Designing a minibinder against an NTF2 fold domain-containing protein

The target is an NTF2 fold domain-containing protein from Alphaproteobacteria.

Target sequence: MVSIRCIIPLVILSSCQAPADYRYDGAESEPSKEMVETYKPAGGYVRTPEMAAKIAGIYGVEYYGQQTIDEQKPLLVSKAGTIWIVKGSFPDDPNLKGGVFEIRISAANGEVLGMIHGR

Starting binder: GVEDLIRLLERYYGRIRVSGDPEGLADKFFDIFFDEVEKVLPEPVIARLESAYNRYYLRKKALGASPENVKAEFRAFYESALAILEKAAA

Predicted complex (target, then binder):
């Protein structure tokens, strides 16, 4: 645990913040014409239920919030052909409101095929 | 709209804080609030508010429904719901 007080000595000449993981340039770009895909995994780029659950979590948190998704963990992953189906889990209590998060993801390329939150 | 929902939330929170029957007031509030929420808010915002209610309900069920516990859990709902509604209004 690093307290705010342990960070105070960092009020020196240079910032101690970690670099951002990405930068949006905003400039219009054209994709490379020479992208030759030399590897294409059998069964697609979304290879595992863990990977499907991670993708599902990114979308779920963005649209429904971290707390909504956290309360529906563990996320339940199944596969129908080439489609990953990821659903929230929910206690069986008739006094709860709403239902569960559900997202369908293409195993081939990670495309979101649909996303809902049940009621 | 959203501003009316915020006013409703603030009005009931004020009453619940000083009530001898906070659970009864909260139940009345949730009925009125979610009826209106379902009419005026988009699905993702509704889901976030339902999640906040479910945390209130589950914690109340686990801790017991004493007036003190109900007031504390409703305060947690209030803080979550206000943040959600203010973001939706922005």
């Amino acid at each position: 645990m690093v307290s705010i007080r342990c960070i105070i000595p960092l009020v020196i000449l240079s910032s101690c913040q970690a670099p951002a993981d990405y930068r949006y340039d905003g400039a219009e770009s054209e994709p490379s014409k020479e992208m030759v895909e030399t590897y294409k995994p059998a069964g697609g780029y979304v290879r595992t239920p863990e990977m499907a659950a991670k993708i599902a979590g990114i979308y779920g948190v963005e649209y429904y919030g971290q707390q909504t998704i956290d309360e529906q963990k563990p996320l339940l992953v199944s596969k129908a052909g080439t489609i990953w189906i990821v659903k929230g889990s929910f206690p069986d209590d008739p006094n709860l409101k709403g239902g569960v998060f559900e997202i369908r993801i293409s195993a081939a390329n990670g495309e979101v095929l649909g996303m809902i939150h049940g009621r | 709209g959203v501003e009316d929902l915020i006013r409703l939330l603030e009005r009931y929170y004020g009453r619940i804080r000083v009530s001898g029957d906070p659970e009864g007031l909260a139940d009345k509030f949730f009925d009125i609030f979610f009826d209106e929420v379902e009419k005026v808010l988009p699905e993702p915002v509704i889901a976030r508010l339902e999640s906040a209610y479910n945390r209130y309900y589950l914690r109340k069920k686990a801790l017991g429904a004493s007036p003190e516990n109900v007031k504390a859990e409703f305060r947690a709902f209030y803080e979550s719901a206000l943040a959600i509604l203010e973001k939706a209004a922005a």

All structures and binding outcomes here are computed predictions, not experimental measurements.

1. R48->E gives a poorer predicted binder than the starting design, which remains the template, the best design so far. From the binder's third helix, R48 hydrogen-bonds to the backbone of target E62, Y63 and Y64. Glutamate still rests against Y64 but cannot donate hydrogen bonds to backbone carbonyls, which probably accounts for the decline.

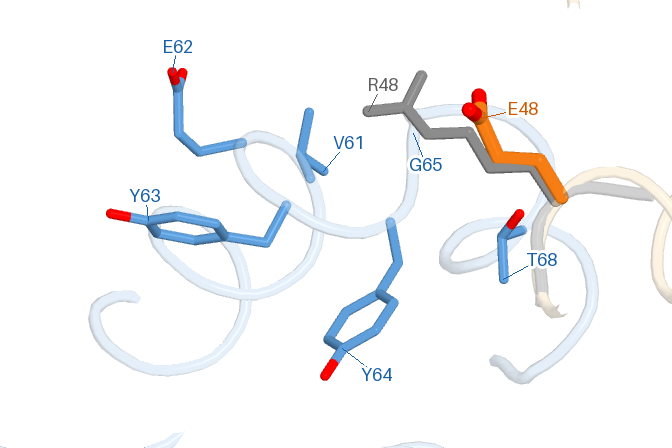
R48->E near target E62, Y63 and Y64, with the old side chain gray, the new one orange and target residues blue. In every panel, a dashed line is a polar contact in that particular model; the text goes by what most predictions agree on, which may be fewer bonds.

2. N54->Q is predicted to weaken binding greatly. N54, in helix 3, lies against target L96 and hydrogen-bonds to the backbone of K97. Glutamine offers the same amide on a longer arm, which may overshoot this loop. The variant cannot be placed reliably on the target, so that explanation is tentative.

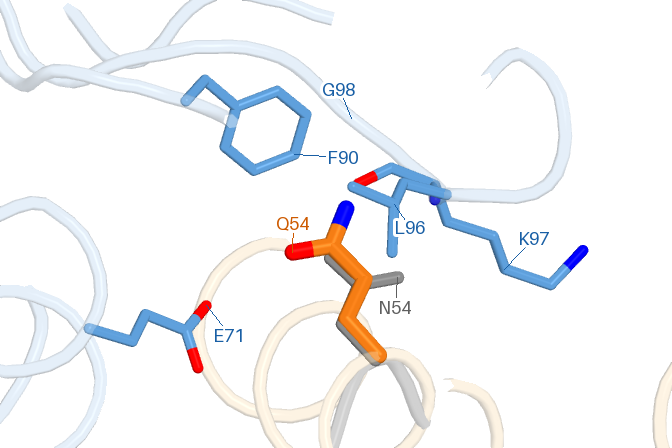
N54->Q, overlaid on the template's pose, near target E71, L96 and K97.

3. E43->L leaves predicted binding essentially unchanged, and the template stands. Near the start of helix 3, E43 hydrogen-bonds to target Y64 and the backbone of H117. Leucine gives up these bonds and leans on H117 and R119 instead. Either the new packing compensates or the bonds contribute little.

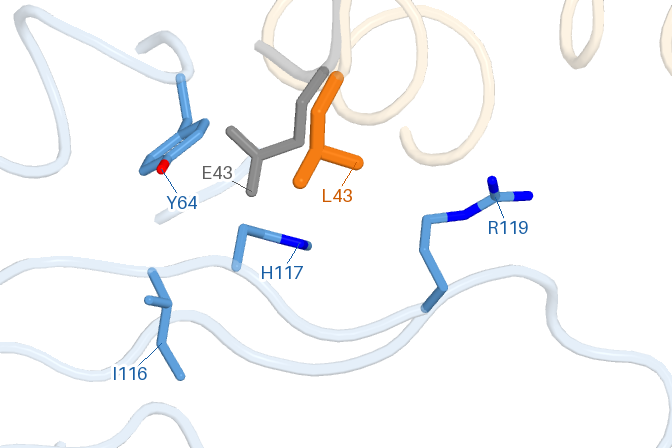
E43->L beside target Y64, H117 and R119.

4. Together, A47->V and A62->E make a better predicted binder, which becomes the template. Both sit in helix 3. Valine meets target Y64 and H117 as alanine did, and may fill the space between their rings more fully. Binder residue 62 has no lasting target contact in either form, and binder E43 loses its bonds to Y64 and H117. Valine is the more obvious explanation, but neither mutation is tested alone.

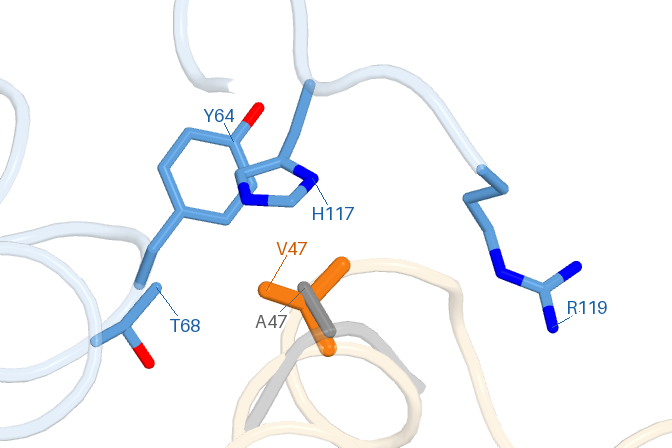
A47->V with target Y64, T68, H117 and R119.

5. With V47->F, predicted binding weakens. Phenylalanine keeps target Y64 and H117 and reaches on to T68 and F101, while binder E43 forms hydrogen bonds to Y64 and H117. However, binder R48 loses its bond to the backbone of target E62. The ring may be too bulky to let the helix settle, so more contact need not mean a better fit. Valine stays.

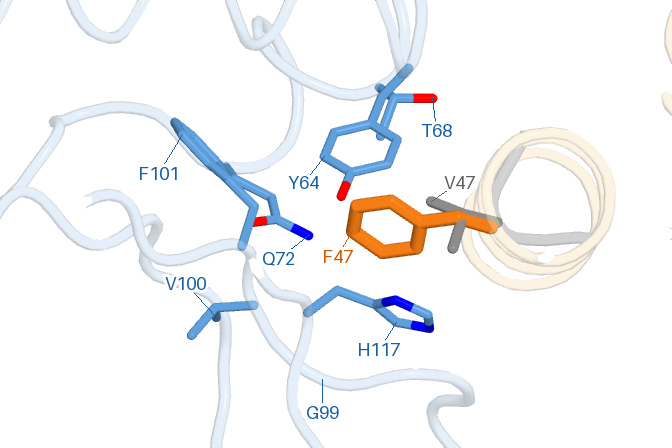
V47->F among target Y64, T68, F101 and H117.

6. K39->P is predicted to strengthen binding and joins the template. Neither lysine nor proline at this helix 2 position holds a contact with the target, although binder R55 now touches and hydrogen-bonds to target Q67. Proline restricts the backbone and might adjust the turn into helix 3, but the contacts give no direct explanation.

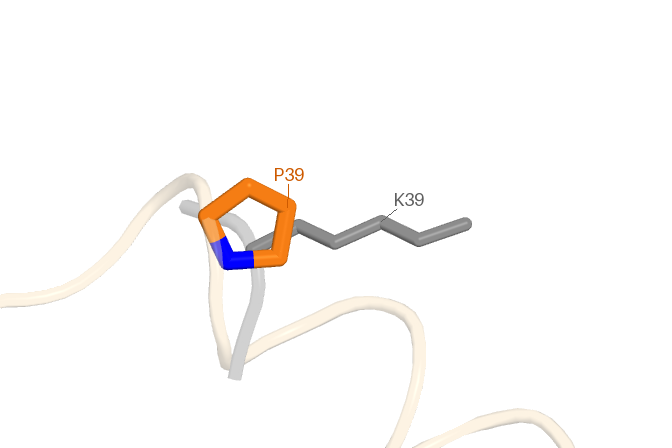
K39->P, with no target residue close enough to show.

7. The pair F34->H and E50->T yields a much poorer predicted binder. F34 in helix 2 and E50 in helix 3 both press against target K97, and E50 also forms a salt bridge with R119. Histidine falls out of contact, while threonine still touches K97 but has no charge to offer R119. Lost packing and lost charge pairing could each contribute.

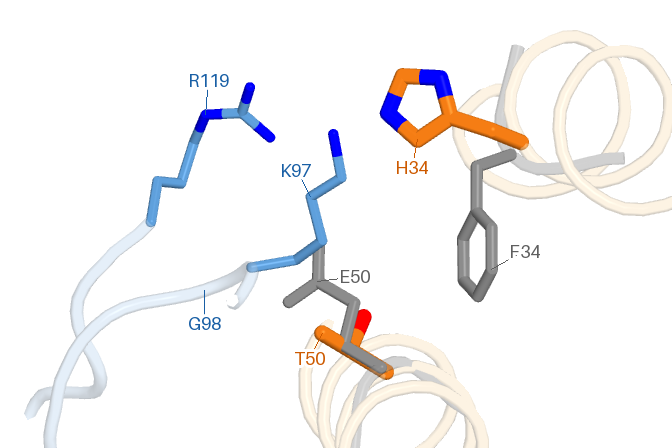
F34->H and E50->T near target K97, G98 and R119.

8. Combining R48->S with Y57->L is predicted to weaken binding sharply. Serine hydrogen-bonds to the backbone of target Y64 but does not reproduce arginine's bonds to E62 and Y63. Further along helix 3, Y57 hydrogen-bonds to target D93 and N95 and lies against these and L96. Leucine, with no hydroxyl, keeps only the packing with N95 and L96. The first variant makes the loss of arginine a suspect, but tyrosine's share is unknown.

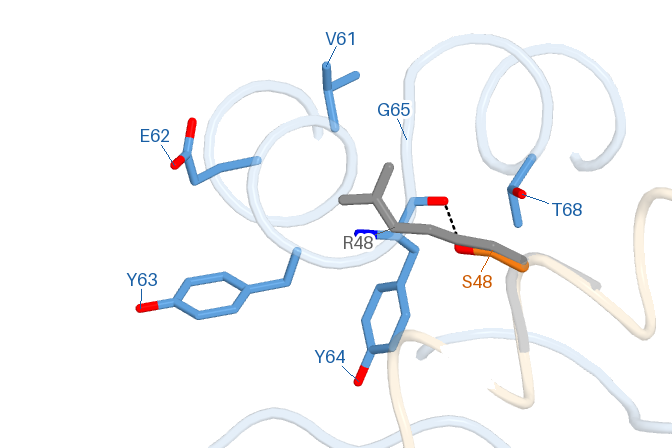
R48->S beside target E62, Y63 and Y64.

9. D27->N makes no appreciable difference to predicted binding and is not kept. This helix 2 residue engages the target neither as an acid nor as an amide, so its charge appears to matter little.

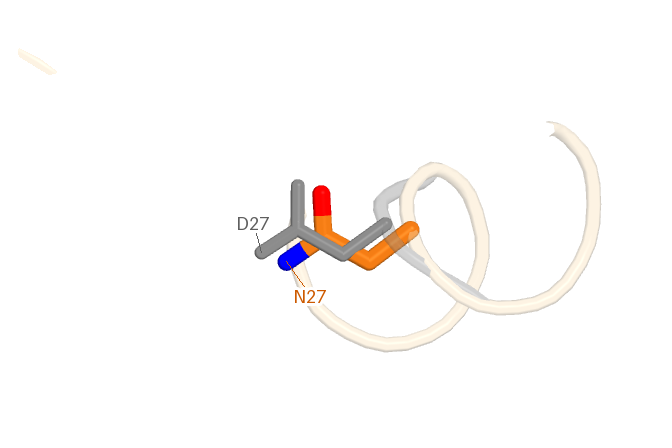
D27->N, with no target residue near enough to be drawn.

10. R48->Y produces a far poorer predicted binder. Tyrosine finds no stable contact where arginine bonded to the backbone of target E62 and Y63. Binder P44 also parts from target Y64, and binder S51 from T68, while binder I46 gains contact with R119. A rigid ring seems unable to replace the flexible hydrogen-bond donor, and the neighboring interface shifts.

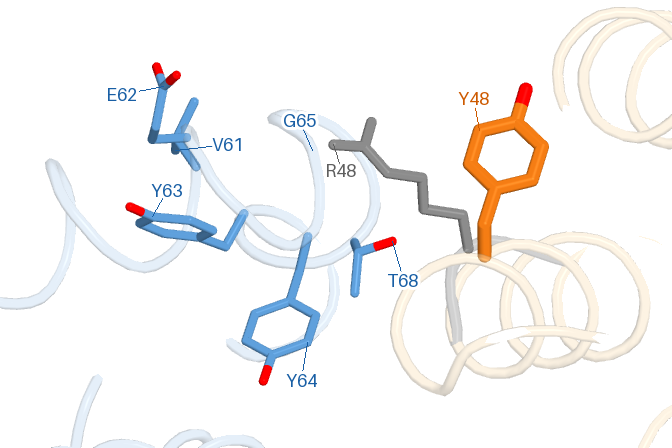
R48->Y near target E62, Y63, Y64 and T68.

11. Predicted binding is weaker with E38->S and E43->P together. In the template, E38 of helix 2 forms a salt bridge with target R119, and E43 rests against the same arginine. Neither replacement maintains contact. Since position 43 has already tolerated leucine, the lost salt bridge is a plausible cause, though an effect of proline cannot be excluded.

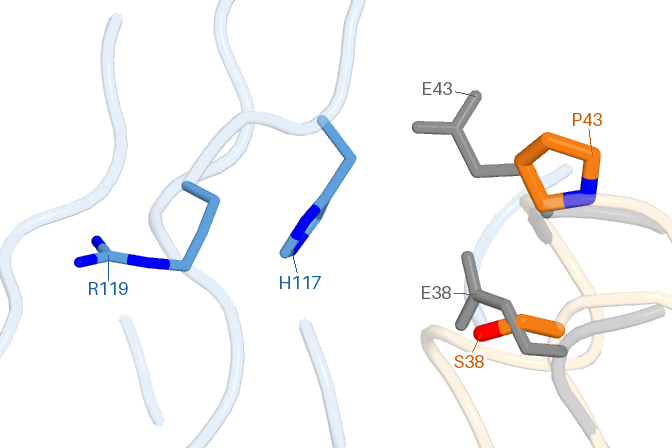
E38->S and E43->P near target H117 and R119.

12. R55->L gives a better predicted binder and is carried forward as the template. In helix 3, R55 hydrogen-bonds to target Q67 and forms a salt bridge with E71. Leucine simply packs against Q67, and binder R48 also loses its bond to the backbone of target Y63. In exchange, binder S51 comes up against Q67 and binder N54 hydrogen-bonds to E71. Removing the long arginine may let these short polar neighbors fit better, outweighing an exposed salt bridge.

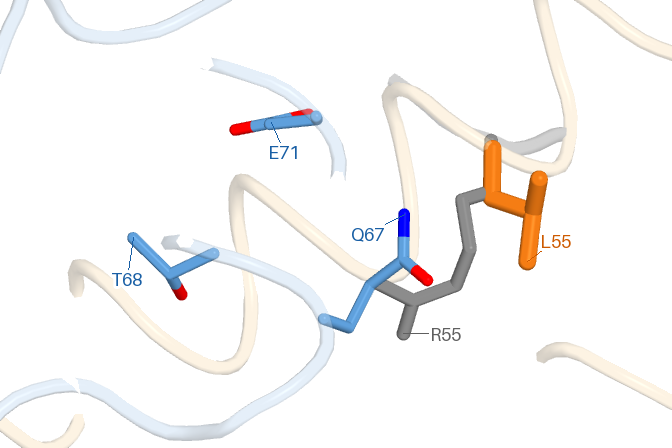
R55->L with target Q67, T68 and E71.

13. E43->Y is predicted to bind about as well as the template, which is retained. Where glutamate touches only target R119, tyrosine adds packing against H117 and a hydrogen bond to its backbone. As with leucine, rearranging the contacts at this position seems to count for little.

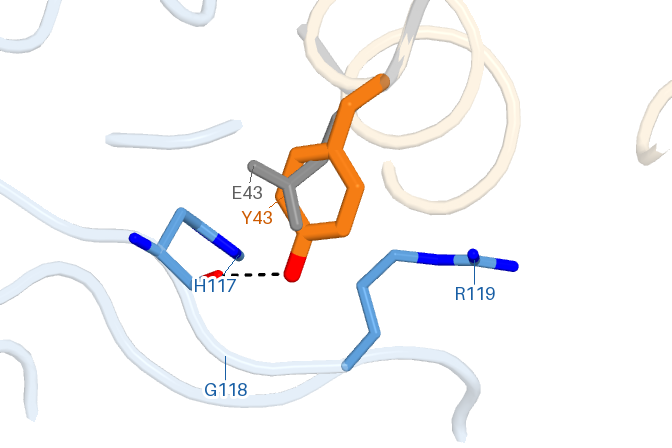
E43->Y beside target H117, G118 and R119.

14. I46->D is predicted to weaken binding severely. I46, in helix 3, only grazes target R119, and the variant has no dependable modelled position on the target, so interface contacts do not explain the result. Isoleucine may support the binder's own fold, a job that suits aspartate poorly, since it is charged and disfavors helices.

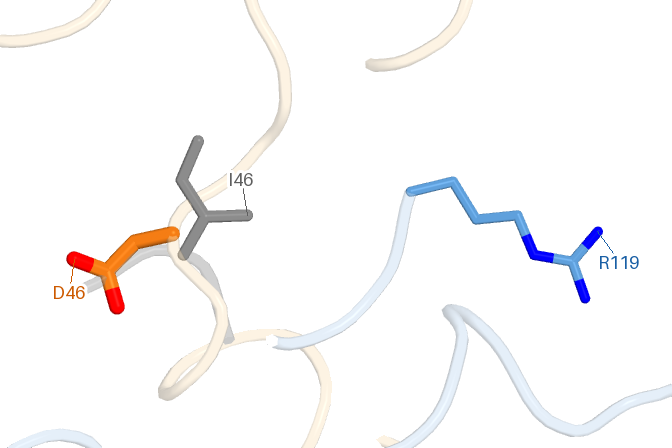
I46->D near target R119.

15. The R48->L variant is a much poorer predicted binder. Arginine now hydrogen-bonds to the backbone of target E62 and lies along Y64 and G65, whereas leucine retains only Y64. Binder V47 also loses touch with target R119, and binder S51 with Q67. Every replacement tried at position 48 forfeits the bond to E62, suggesting that packing on Y64 is insufficient without arginine's reach and donor groups.

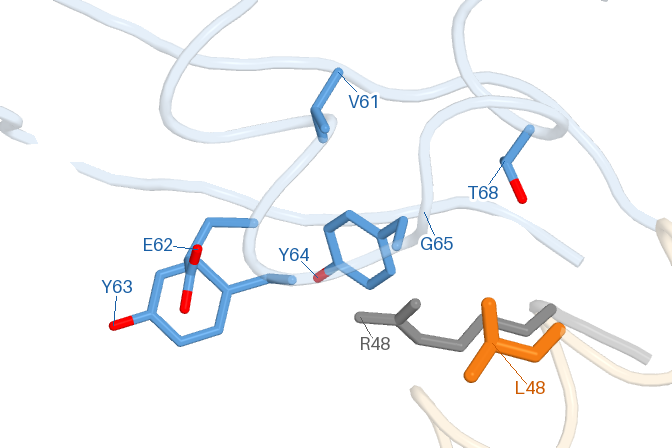
R48->L near target E62, Y64 and G65.

16. S51->N is predicted to weaken binding. In the middle of helix 3, serine nestles against target Q67 and T68 and hydrogen-bonds to T68 and E71. Asparagine touches T68 and E71 but bonds to Q67 instead, and binder N54 loses its bond to E71. Binder R48 regains the backbone of target Y63 and binder L55 meets E71, apparently without making up the loss. The small hydroxyl seems the better fit.

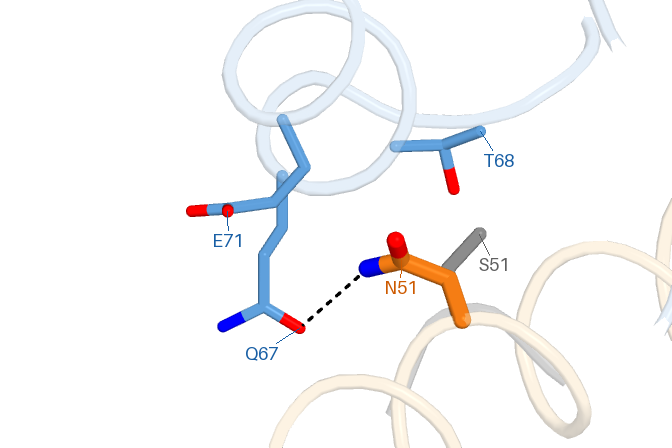
S51->N among target Q67, T68 and E71.

17. E50->K results in a poorer predicted binder. Lysine still lies against target K97, but the salt bridge to R119 disappears, as does binder V47's contact with that arginine. A positive charge beside K97 and R119 is probably unfavorable. Threonine lost the same salt bridge in variant 7, consistent with a preference for an acid here.

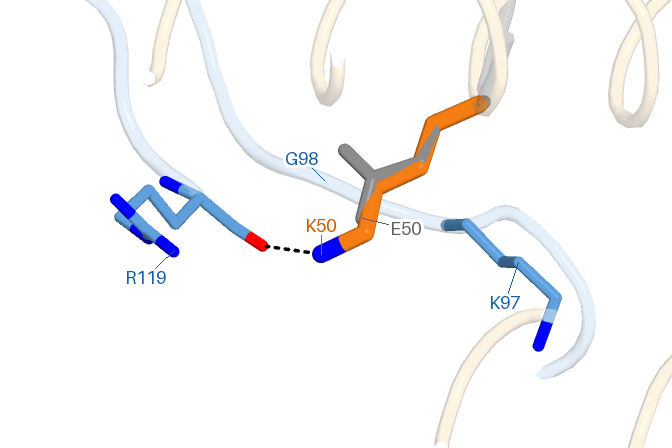
E50->K near target K97, G98 and R119.

The best design is variant 12, which carries K39->P, A47->V, R55->L and A62->E. It is a far better predicted binder than the starting design, and its interface is modelled with confidence.

Final binder: GVEDLIRLLERYYGRIRVSGDPEGLADKFFDIFFDEVEPVLPEPVIVRLESAYNLYYLRKKELGASPENVKAEFRAFYESALAILEKAAA

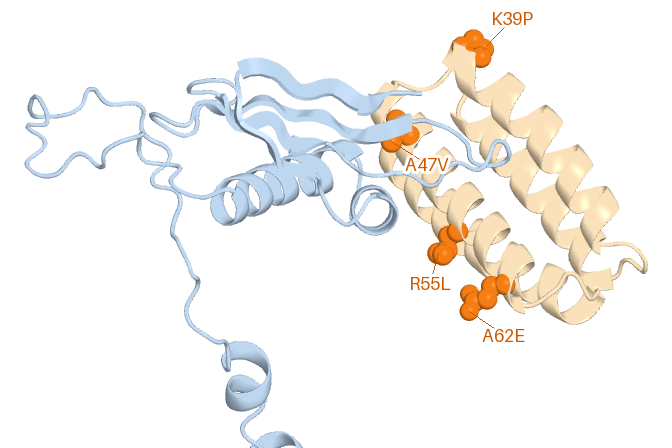
The final complex, with the target pale blue, the binder pale orange and the side chains that differ from the start as orange spheres.

The predictions favor a binder that lays helix 3 across the target's helical surface from E62 to E71 and its loop from D93 to K97. On the helical side, they favor arginine at binder position 48 to reach the backbone of target E62, a small hydroxyl at 51 for T68 and E71, and leucine over arginine at 55 against Q67. Valine at 47 suits Y64 and H117 better than phenylalanine does.

On the loop side, the preferred binder residue at 54 is asparagine, whose short amide links target E71 to the backbone of K97. Binder F34 and Y53 lie against K97, L58 covers L96, Y57 bonds to D93 and N95, and K61 pairs with D93, though none of these is tested alone. Target R119 appears to want acidic partners, at binder position 50 and probably 38.

Away from direct contact, the predictions favor proline at binder position 39 and keeping isoleucine at 46, while 27 and 43 tolerate some change. They argue against replacing R48, enlarging the final side chains at 47, 51 or 54, putting a positive charge at 50, or putting aspartate at 46.